# Fitting a nanobody to the helices of a DUF3310 domain

A largely helical protein surface poses an awkward chemical problem. At this site on a bacterial DUF3310 domain-containing protein, leucines, isoleucines and alanines lie among serines and charged residues. A binder must cover the nonpolar patches without crowding the helices or stranding polar groups away from water.

Target sequence: MTDMVNAPDHYRGHASGVECIEIAEHMPFTIGSAFKYVYRRNDKWNTLEDLRKSAWYLRRHIASGLDDVWTGGWNAVHASSQLLKVITHEPAGDVRIFYSSILANDPRAALAAIEREIARVEAIAS

Starting nanobody: QVQLQESGGGLVQAGGSLRLSCAASGNTSRIFIMGWYRQAPGKEREFVAAIGRSGTTYYADSVKGRFTISRDNAKNTVYLQMNSLKPEDTAVYYCASLGRGYWGQGTQVTVSS

In silico complex, binder last:
């Protein structure tokens, strides 16, 4: 049973309206986990912890020597389109750079963006 | 398997226009989303614009209303028409096949004040 008329605000996560799984399920586990932790970082009370988990998964991906952040196929095209929606609805800043770096298949740039965001969040909390 | 070649960069004064082109060659049958990123000295590479096979367009808010992305599927070419250029648009512009991870070599755009 679907209640689309009464549900729009009920299902809000990211301003794009894209669900995490629509993107993450088309990535290798490490990159998908890193994406998930950034995408859902404000869904719980542990934003800084989630950013740190994302960085850990990105470092693991980079150490693995895997080149591609997508598992490939036609589903990667759809997931890339969804990620474009995320990028265009994300405020300017290092989180947007993280998403656009993932889309560009540049996990080192994505990690650098997360490390800057961690530093920014840490500075606010101090 | 895919080669992307940018052209159309150069020096232009503020308020001017440039048109960038990106021709794709090789195994292009699975190139569905093409786009542009740019990188200014000392800055991170940032998303500029993208266009899907169906013609759906996406723009960074900093370029909306000034830049137009288009594509010619028969030529496997995408275009970025850049109007009302500002010094802040100065960067190396890279063409990319999004979702596939192919990149061009980049073309310099310099906007003088």
């Amino acid at each position: 049973m679907t209640d689309m008329v009464n549900a729009p605000d009920h299902y809000r996560g990211h301003a794009s309206g894209v669900e995490c799984i629509e993107i993450a399920e088309h990535m290798p586990f490490t990159i998908g986990s890193a994406f998930k932790y950034v995408y859902r970082r404000n869904d719980k009370w542990n934003t800084l912890e989630d950013l740190r988990k994302s960085a850990w998964y990105l470092r693991r991906h980079i150490a693995s020597g895997l080149d591609d952040v997508w598992t490939g196929g036609w589903n990667a095209v759809h997931a890339s389109s969804q990620l474009l929606k995320v990028i265009t609805h994300e405020p300017a800043g290092d989180v947007r750079i993280f998403y656009s770096s993932i889309l560009a298949n540049d996990p080192r740039a994505a990690l650098a963006a997360i490390e800057r965001e961690i530093a920014r969040v840490e500075a606010i909390a101090s | 398997q895919v080669q992307l070649q940018e052209s159309g960069g150069g020096l232009v004064q503020a308020g001017g226009s440039l048109r960038l082109s990106c021709a794709a060659s090789g195994n292009t049958s699975r190139i569905f989303i093409m786009g542009w990123y740019r990188q200014a000295p000392g800055k991170e590479r940032e998303f500029v614009a993208a266009i899907g096979r169906s013609g759906t367009t996406y723009y960074a808010d900093s370029v909306k209303g000034r830049f137009t992305i288009s594509r010619d599927n028969a030529k496997n070419t995408v275009y970025l028409q850049m109007n009302s250029l500002k010094p802040e648009d100065t960067a190396v512009y890279y063409c990319a096949s999004l979702g596939r991870g192919y990149w061009g070599q980049g073309t310099q755009v310099t906007v003088s004040s």

All structures and outcomes here are computed, not measured. Numbering runs sequentially along each chain, without an antibody scheme. Replacements are always in the binder, and each mutant is built from and compared with the running best.

## CDR2 and CDR3 against the helices

Glycine 52 to proline changes a CDR2 residue with no lasting target contact. Is the mutant predicted to bind more strongly, more weakly or the same?

Result: More strongly, in the model, and it becomes the running best. Pro52 rests against target Leu84. Its ring probably helps by covering nonpolar surface and stiffening the loop.

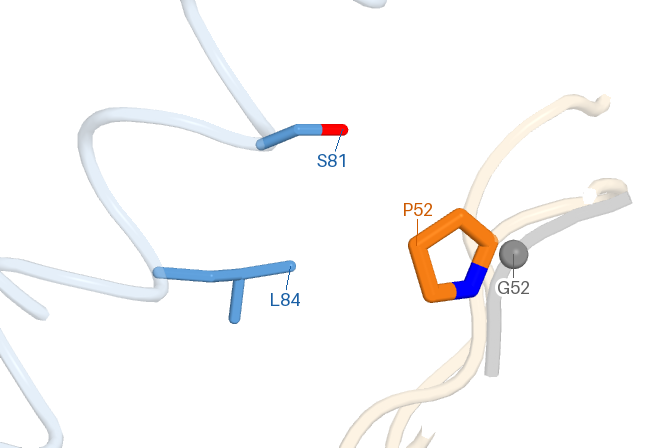
Glycine 52 to proline near target Ser81 and Leu84, with the old residue in gray, the new in orange and the target in blue. The close-ups each come from a single predicted structure, whose polar contacts are dashed; the discussion ignores those that don't recur across predictions.

Tyr58 in CDR2 lies against target Leu84, Lys85 and Thr88, while Gly101 in CDR3 grazes target Ala104 and Asn105. Is tyrosine 58 to valine, with glycine 101 to aspartate, favourable?

Result: No, predicted to be very unfavourable, with no reliable pose. Valine may cover too little helix, or aspartate may crowd the edge; the pair cannot separate these possibilities.

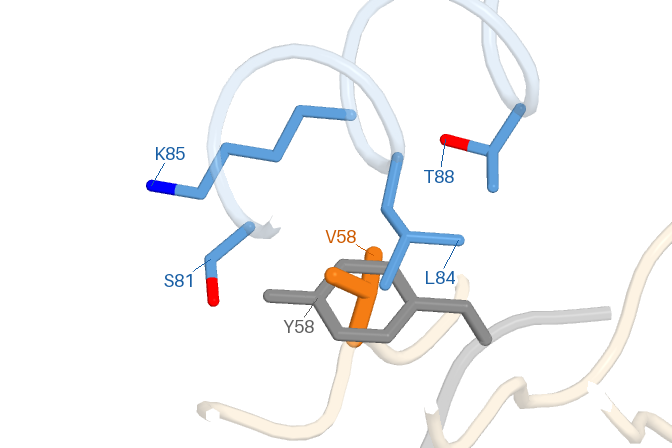
Tyrosine 58 to valine beside target Leu84, Lys85 and Thr88.

Gly99 in CDR3 makes a backbone-to-backbone hydrogen bond with target Leu103. Would ordering glycine 99 to aspartate give a better binder?

Result: No, a much worse one is predicted, and its placement is uncertain. A carboxylate may be costly to strip of water in these largely nonpolar surroundings.

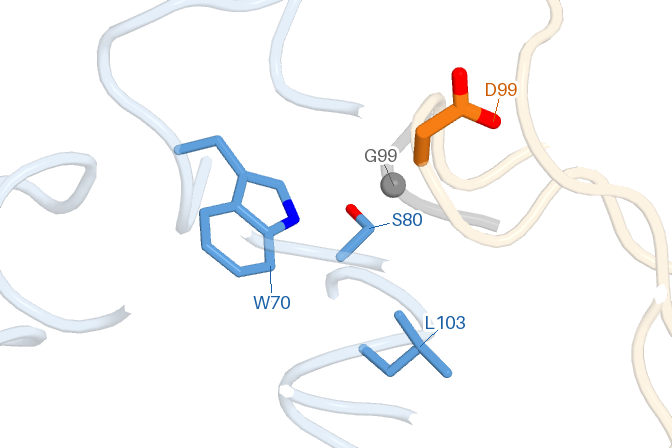
Glycine 99 to aspartate, overlaid on the earlier pose, with target Trp70, Ser80 and Leu103.

Tyr59 in CDR2 only brushes target Thr88. Does tyrosine 59 to serine make the binder stick better?

Result: No, predicted binding stays roughly where it was, and Tyr59 is kept. Serine brushes the same threonine, suggesting that the ring contributes little.

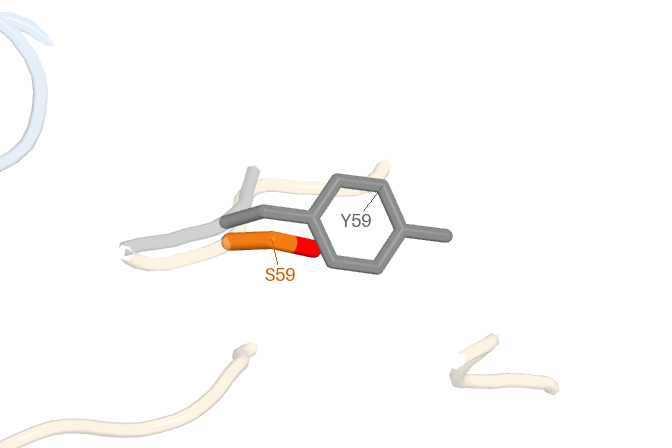
Tyrosine 59 to serine, with no target residue near enough to draw.

Tyrosine 58 to aspartate puts an acid where the ring meets target Leu84, Lys85 and Thr88. Is this a downgrade?

Result: Yes, a large predicted downgrade, without a dependable pose. Any attraction to the lysine apparently cannot repay the loss of broad aromatic packing.

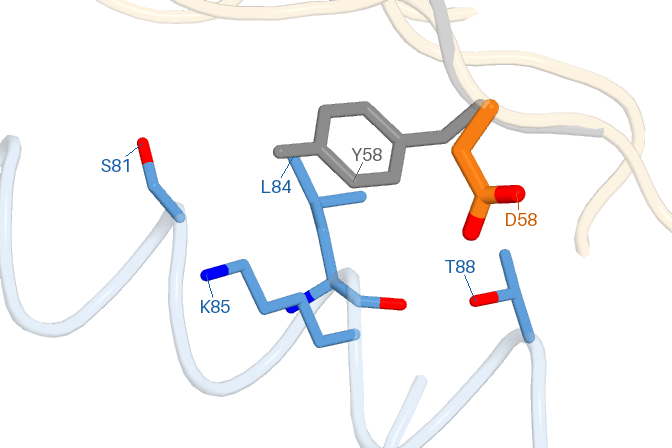
Tyrosine 58 to aspartate, overlaid on the earlier pose, with target Leu84, Lys85 and Thr88.

## Around target Leu103 and Leu84

Leu98 in CDR3 sits against target Leu103. Where does leucine 98 to tyrosine belong: stronger, weaker or unchanged?

Result: Much weaker, by prediction, and the complex is poorly defined. A long, rigid ring with a hydroxyl may fit badly where two leucines meet.

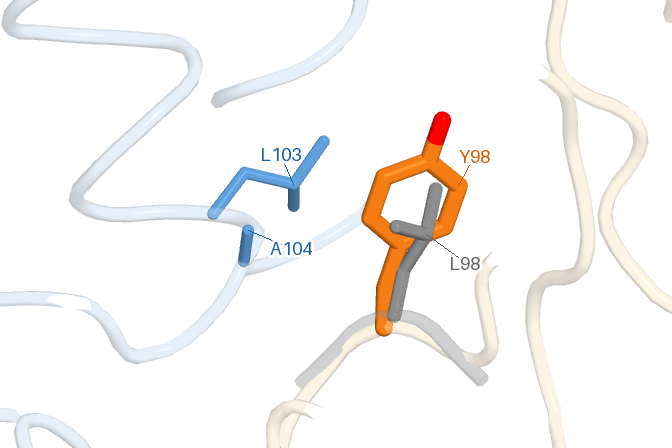
Leucine 98 to tyrosine beside target Leu103 and Ala104.

Tyr59 grazes target Thr88, and Gly101 grazes target Ala104 and Asn105. Could tyrosine 59 to asparagine, with glycine 101 to tyrosine, be a favourable change?

Result: No, the prediction is strongly unfavourable and yields no trustworthy pose. Since position 59 accepts serine, bulk at 101 is the likelier cause, though it is not isolated.

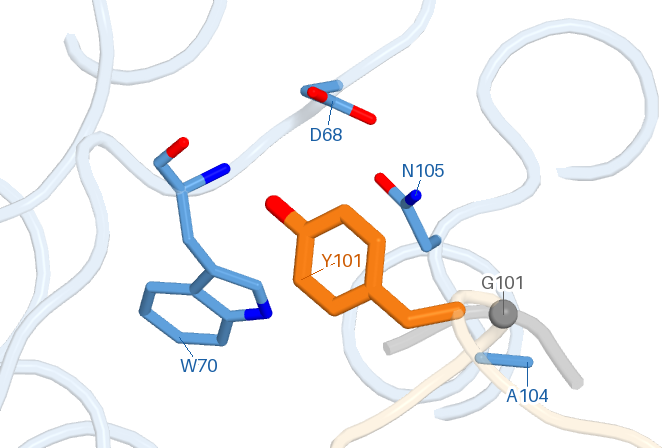
Glycine 101 to tyrosine near target Asp68, Trp70, Ala104 and Asn105.

Ala50 in CDR2 presses against target Leu84. Would alanine 50 to serine be a better binder to order?

Result: No, it is computed to be far worse, with no convincing placement. The size change is small, so the likely cost is a hydroxyl buried against leucine without a hydrogen-bond partner.

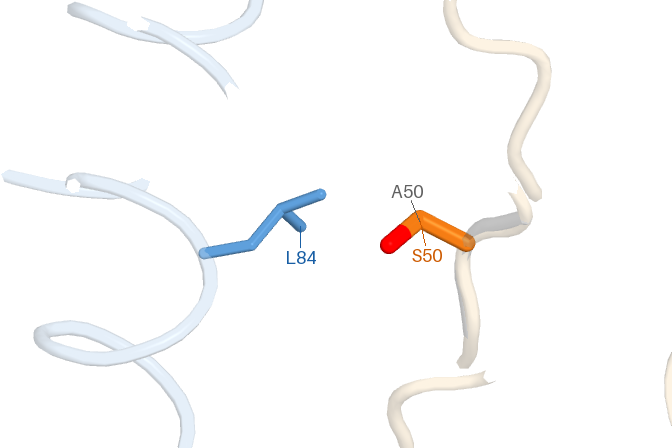
Alanine 50 to serine, overlaid on the earlier pose, with target Leu84.

Ala50 contacts target Leu84, and Gly99 bonds to the backbone of target Leu103. Does alanine 50 to leucine, with glycine 99 to isoleucine, improve binding?

Result: No, predicted binding is much worse and the pose unreliable. Leucine might overfill its space, or isoleucine's branch near the backbone might strain CDR3. Either could be responsible.

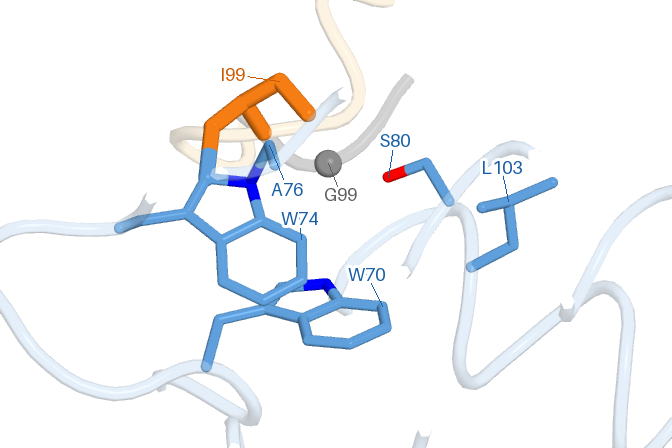
Glycine 99 to isoleucine among target Trp70, Ala76, Ser80 and Leu103.

Tyr59 skims target Thr88, and Arg100 in CDR3 skims target Asn105. Should tyrosine 59 to phenylalanine, with arginine 100 to valine, count as a downgrade?

Result: No, a lateral move in the model, and neither replacement is kept. Both faint contacts persist, suggesting that the hydroxyl and the charge matter little.

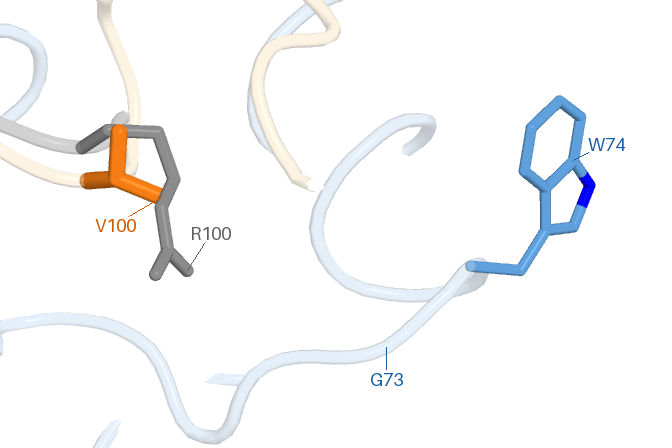
Arginine 100 to valine near target Gly73 and Trp74.

Pro52 lies on target Leu84, with Gly101 at the edge of target Ala104 and Asn105. Is proline 52 to asparagine, with glycine 101 to leucine, stronger, weaker or unchanged?

Result: Far weaker, as modelled, with no clear pose. Asparagine gives up the nonpolar ring, and leucine may crowd position 101, but their effects cannot be separated.

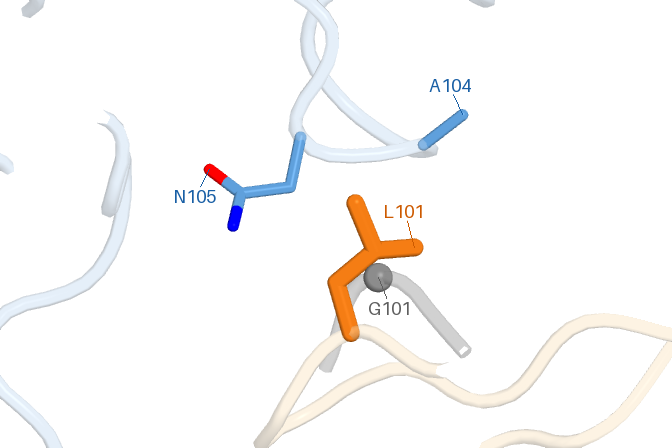
Glycine 101 to leucine beside target Ala104 and Asn105.

## CDR1 and the neighbouring contacts

Ile33 in CDR1 contacts target Ser80 and Leu84, and Leu98 contacts target Leu103. Is isoleucine 33 to valine, with leucine 98 to valine, favourable?

Result: Predicted to be neutral, so the running best stands. Val33 only brushes its two partners, while Val98 still rests on target Leu103. Slightly smaller aliphatic groups seem tolerable here.

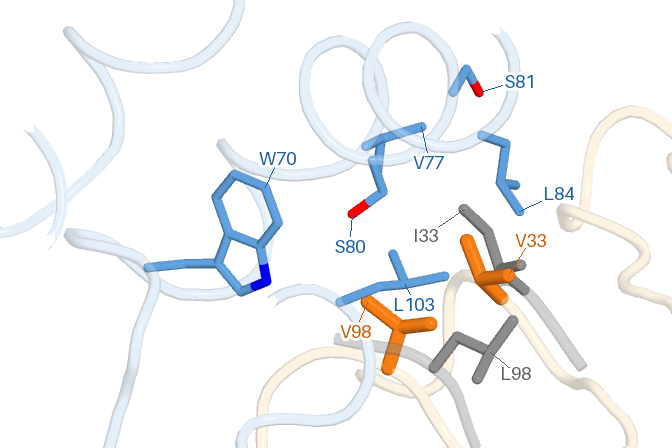
Isoleucine 33 to valine and leucine 98 to valine, with target Ser80, Leu84 and Leu103.

Arg30 in CDR1 has no persistent target contact. Would ordering arginine 30 to phenylalanine give a better binder?

Result: No, an equivalent one is expected, and Arg30 stays. Phenylalanine finds no stable partner either, so its ring presumably buries little.

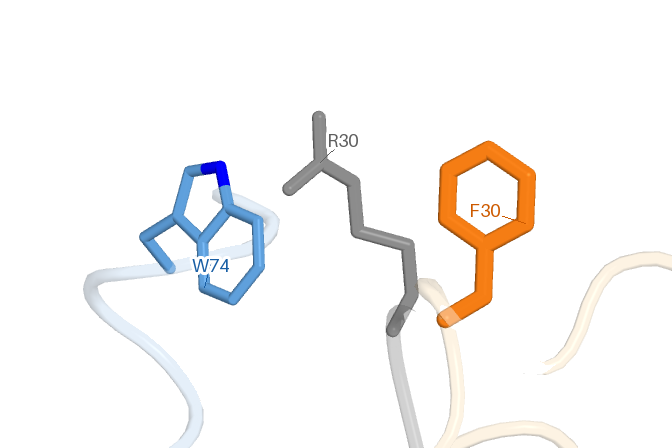
Arginine 30 to phenylalanine near target Trp74.

Tyr58 covers target Leu84, Lys85 and Thr88, while Leu98 meets target Leu103. Does tyrosine 58 to lysine, with leucine 98 to isoleucine, make the binder stick better?

Result: No, modelled binding is much worse, with placement uncertain. Losing the ring and putting a positive charge near target Lys85 is the likelier explanation, although isoleucine may contribute.

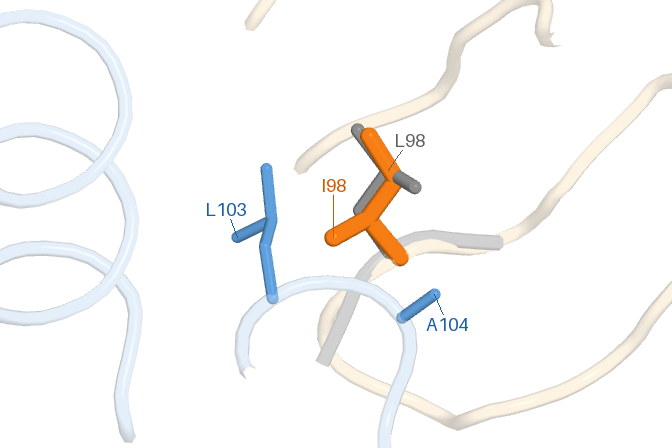
Leucine 98 to isoleucine, overlaid on the earlier pose, with target Leu103 and Ala104.

Tyrosine 58 to glutamate offers a longer acid to the ring's partners, target Leu84, Lys85 and Thr88. Is it a downgrade?

Result: Yes, a severe one by prediction, without a credible pose. Both acids fare poorly on their own, suggesting that this position needs packing more than charge pairing.

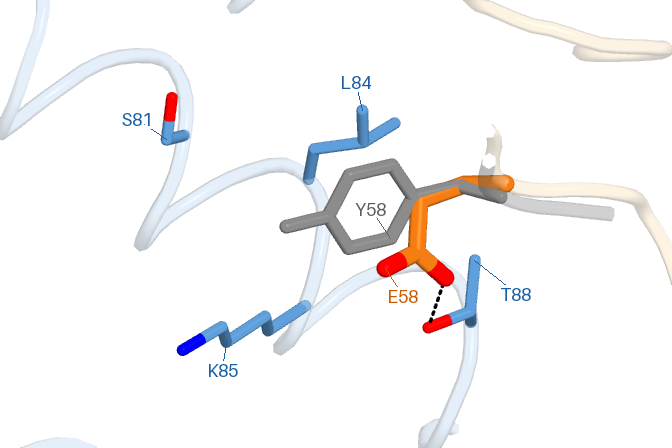
Tyrosine 58 to glutamate beside target Leu84, Lys85 and Thr88.

## CDR3 and CDR1 across the helical face

Gly99 hydrogen-bonds to the backbone of target Leu103, and Arg100 grazes target Asn105. Does glycine 99 to methionine, with arginine 100 to proline, sort as stronger, weaker or unchanged?

Result: Stronger, by prediction, and both replacements enter the running best. Met99 reaches target Trp70 and Ala76, though the backbone bond is no longer seen, and Pro100 makes no lasting contact. The flexible, unbranched methionine plausibly fills a nonpolar space, but proline could also reshape the loop.

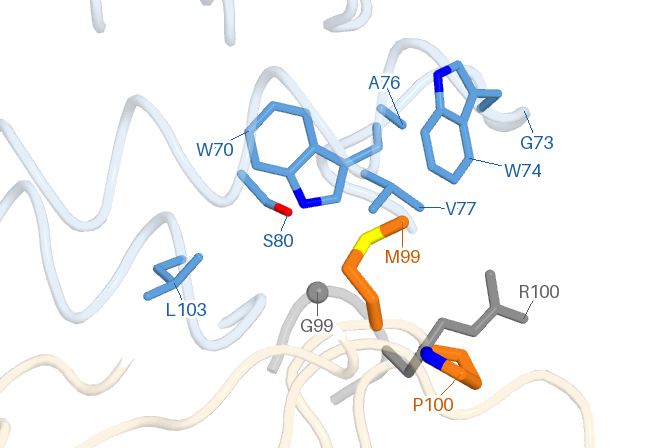
Glycine 99 to methionine and arginine 100 to proline, with target Trp70, Ala76, Ser80 and Leu103.

Phe32 in CDR1 rests on target Val77, and Pro52 on target Leu84. Is phenylalanine 32 to isoleucine, with proline 52 to tryptophan, favourable?

Result: No, it is computed to be highly unfavourable, with no dependable pose. Isoleucine may lose aromatic coverage, or tryptophan may be too large; neither is tested alone.

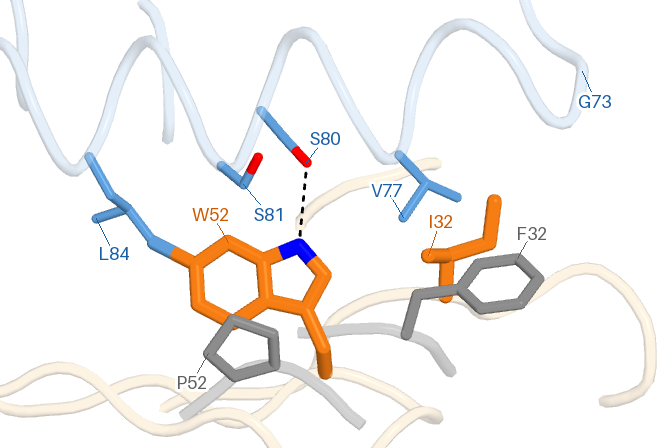
Proline 52 to tryptophan and phenylalanine 32 to isoleucine, with target Val77, Ser81 and Leu84.

Ile33 contacts target Ser80 and Leu84, while Pro100 has no steady partner. Would isoleucine 33 to valine, with proline 100 to arginine, be a better order?

Result: Yes, a better binder is predicted, and both replacements are carried forward. Val33 packs against target Ser80, and Arg100 again grazes target Asn105. Binder Phe32 gains target Ala76, and Met99 makes the backbone bond with target Leu103. Removing proline may let CDR3 settle, or valine may permit closer seating. Evidently the predicted gain with Met99 does not require Pro100.

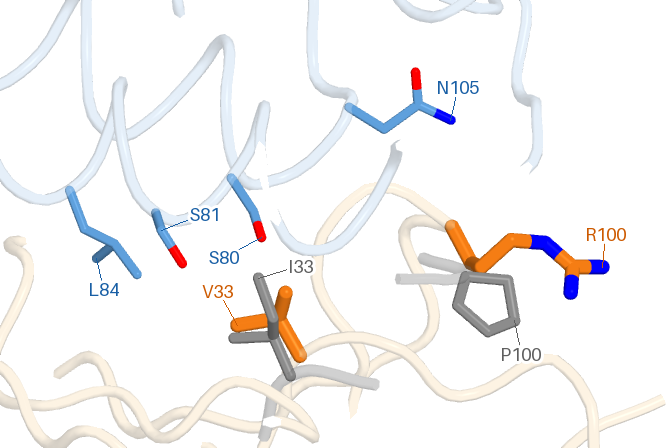
Isoleucine 33 to valine and proline 100 to arginine, with target Ser80, Leu84 and Asn105.

Leu98 now contacts both target Leu103 and Ala104. In this setting, does leucine 98 to tyrosine improve binding?

Result: No, predicted binding is much worse. Tyr98 keeps both contacts and binder Arg45 gains a salt bridge with target Asp106, but Val33 loses its packing on target Ser80. The ring may shift the binder's seating, though the contacts alone do not explain so large a drop.

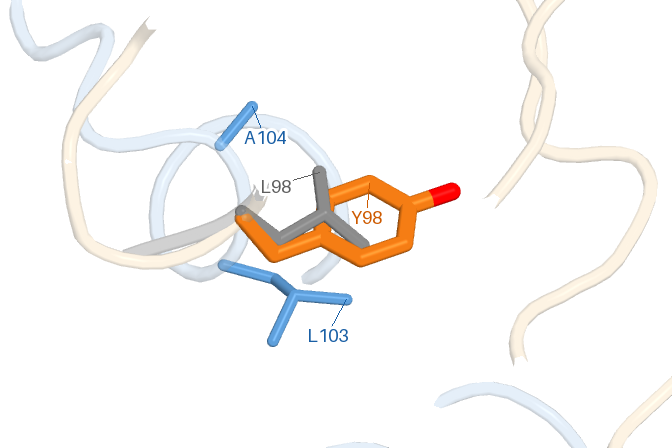
Leucine 98 to tyrosine against target Leu103 and Ala104.

## What the target wants

The overall best carries isoleucine 33 to valine, glycine 52 to proline and glycine 99 to methionine. It is predicted to bind far better than the start, with a confidently modelled interface.

Final nanobody: QVQLQESGGGLVQAGGSLRLSCAASGNTSRIFVMGWYRQAPGKEREFVAAIPRSGTTYYADSVKGRFTISRDNAKNTVYLQMNSLKPEDTAVYYCASLMRGYWGQGTQVTVSS

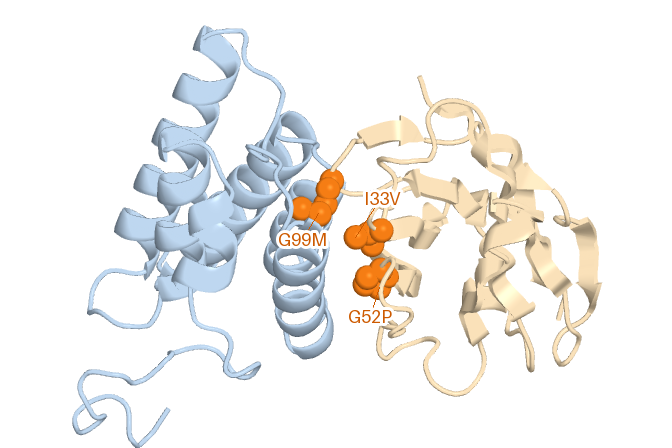
The whole final complex, with the target pale blue, the binder pale orange and side chains differing from the start as orange spheres.

The predictions favor closely fitted nonpolar packing. Around target Leu84, they favor a small Ala50, a compact Pro52 and an aromatic Tyr58. Against target Leu103 they favor a modest aliphatic residue at 98, followed by a flexible Met99 that reaches target Trp70, Ala76 and Ser80 while keeping the backbone bond. In CDR1, Phe32 covers target Ala76 and Val77, and Val33 meets target Ser80.

The framework also carries the modelled interface, although no mutant tests it. Binder Tyr37 hydrogen-bonds to the backbone of target Ser100, Phe47 covers target Leu84 and Ile87, and Trp103 rests on target Ala104. Binder Glu44 and Asp61 form salt bridges with target Arg116 and Arg96, respectively.

Binder positions 30, 59 and 100 appear tolerant. The predictions disfavor serine at 50, acids at 58, tyrosine at 98 and aspartate at 99. They also lean toward keeping Gly101, though every replacement there comes paired with another.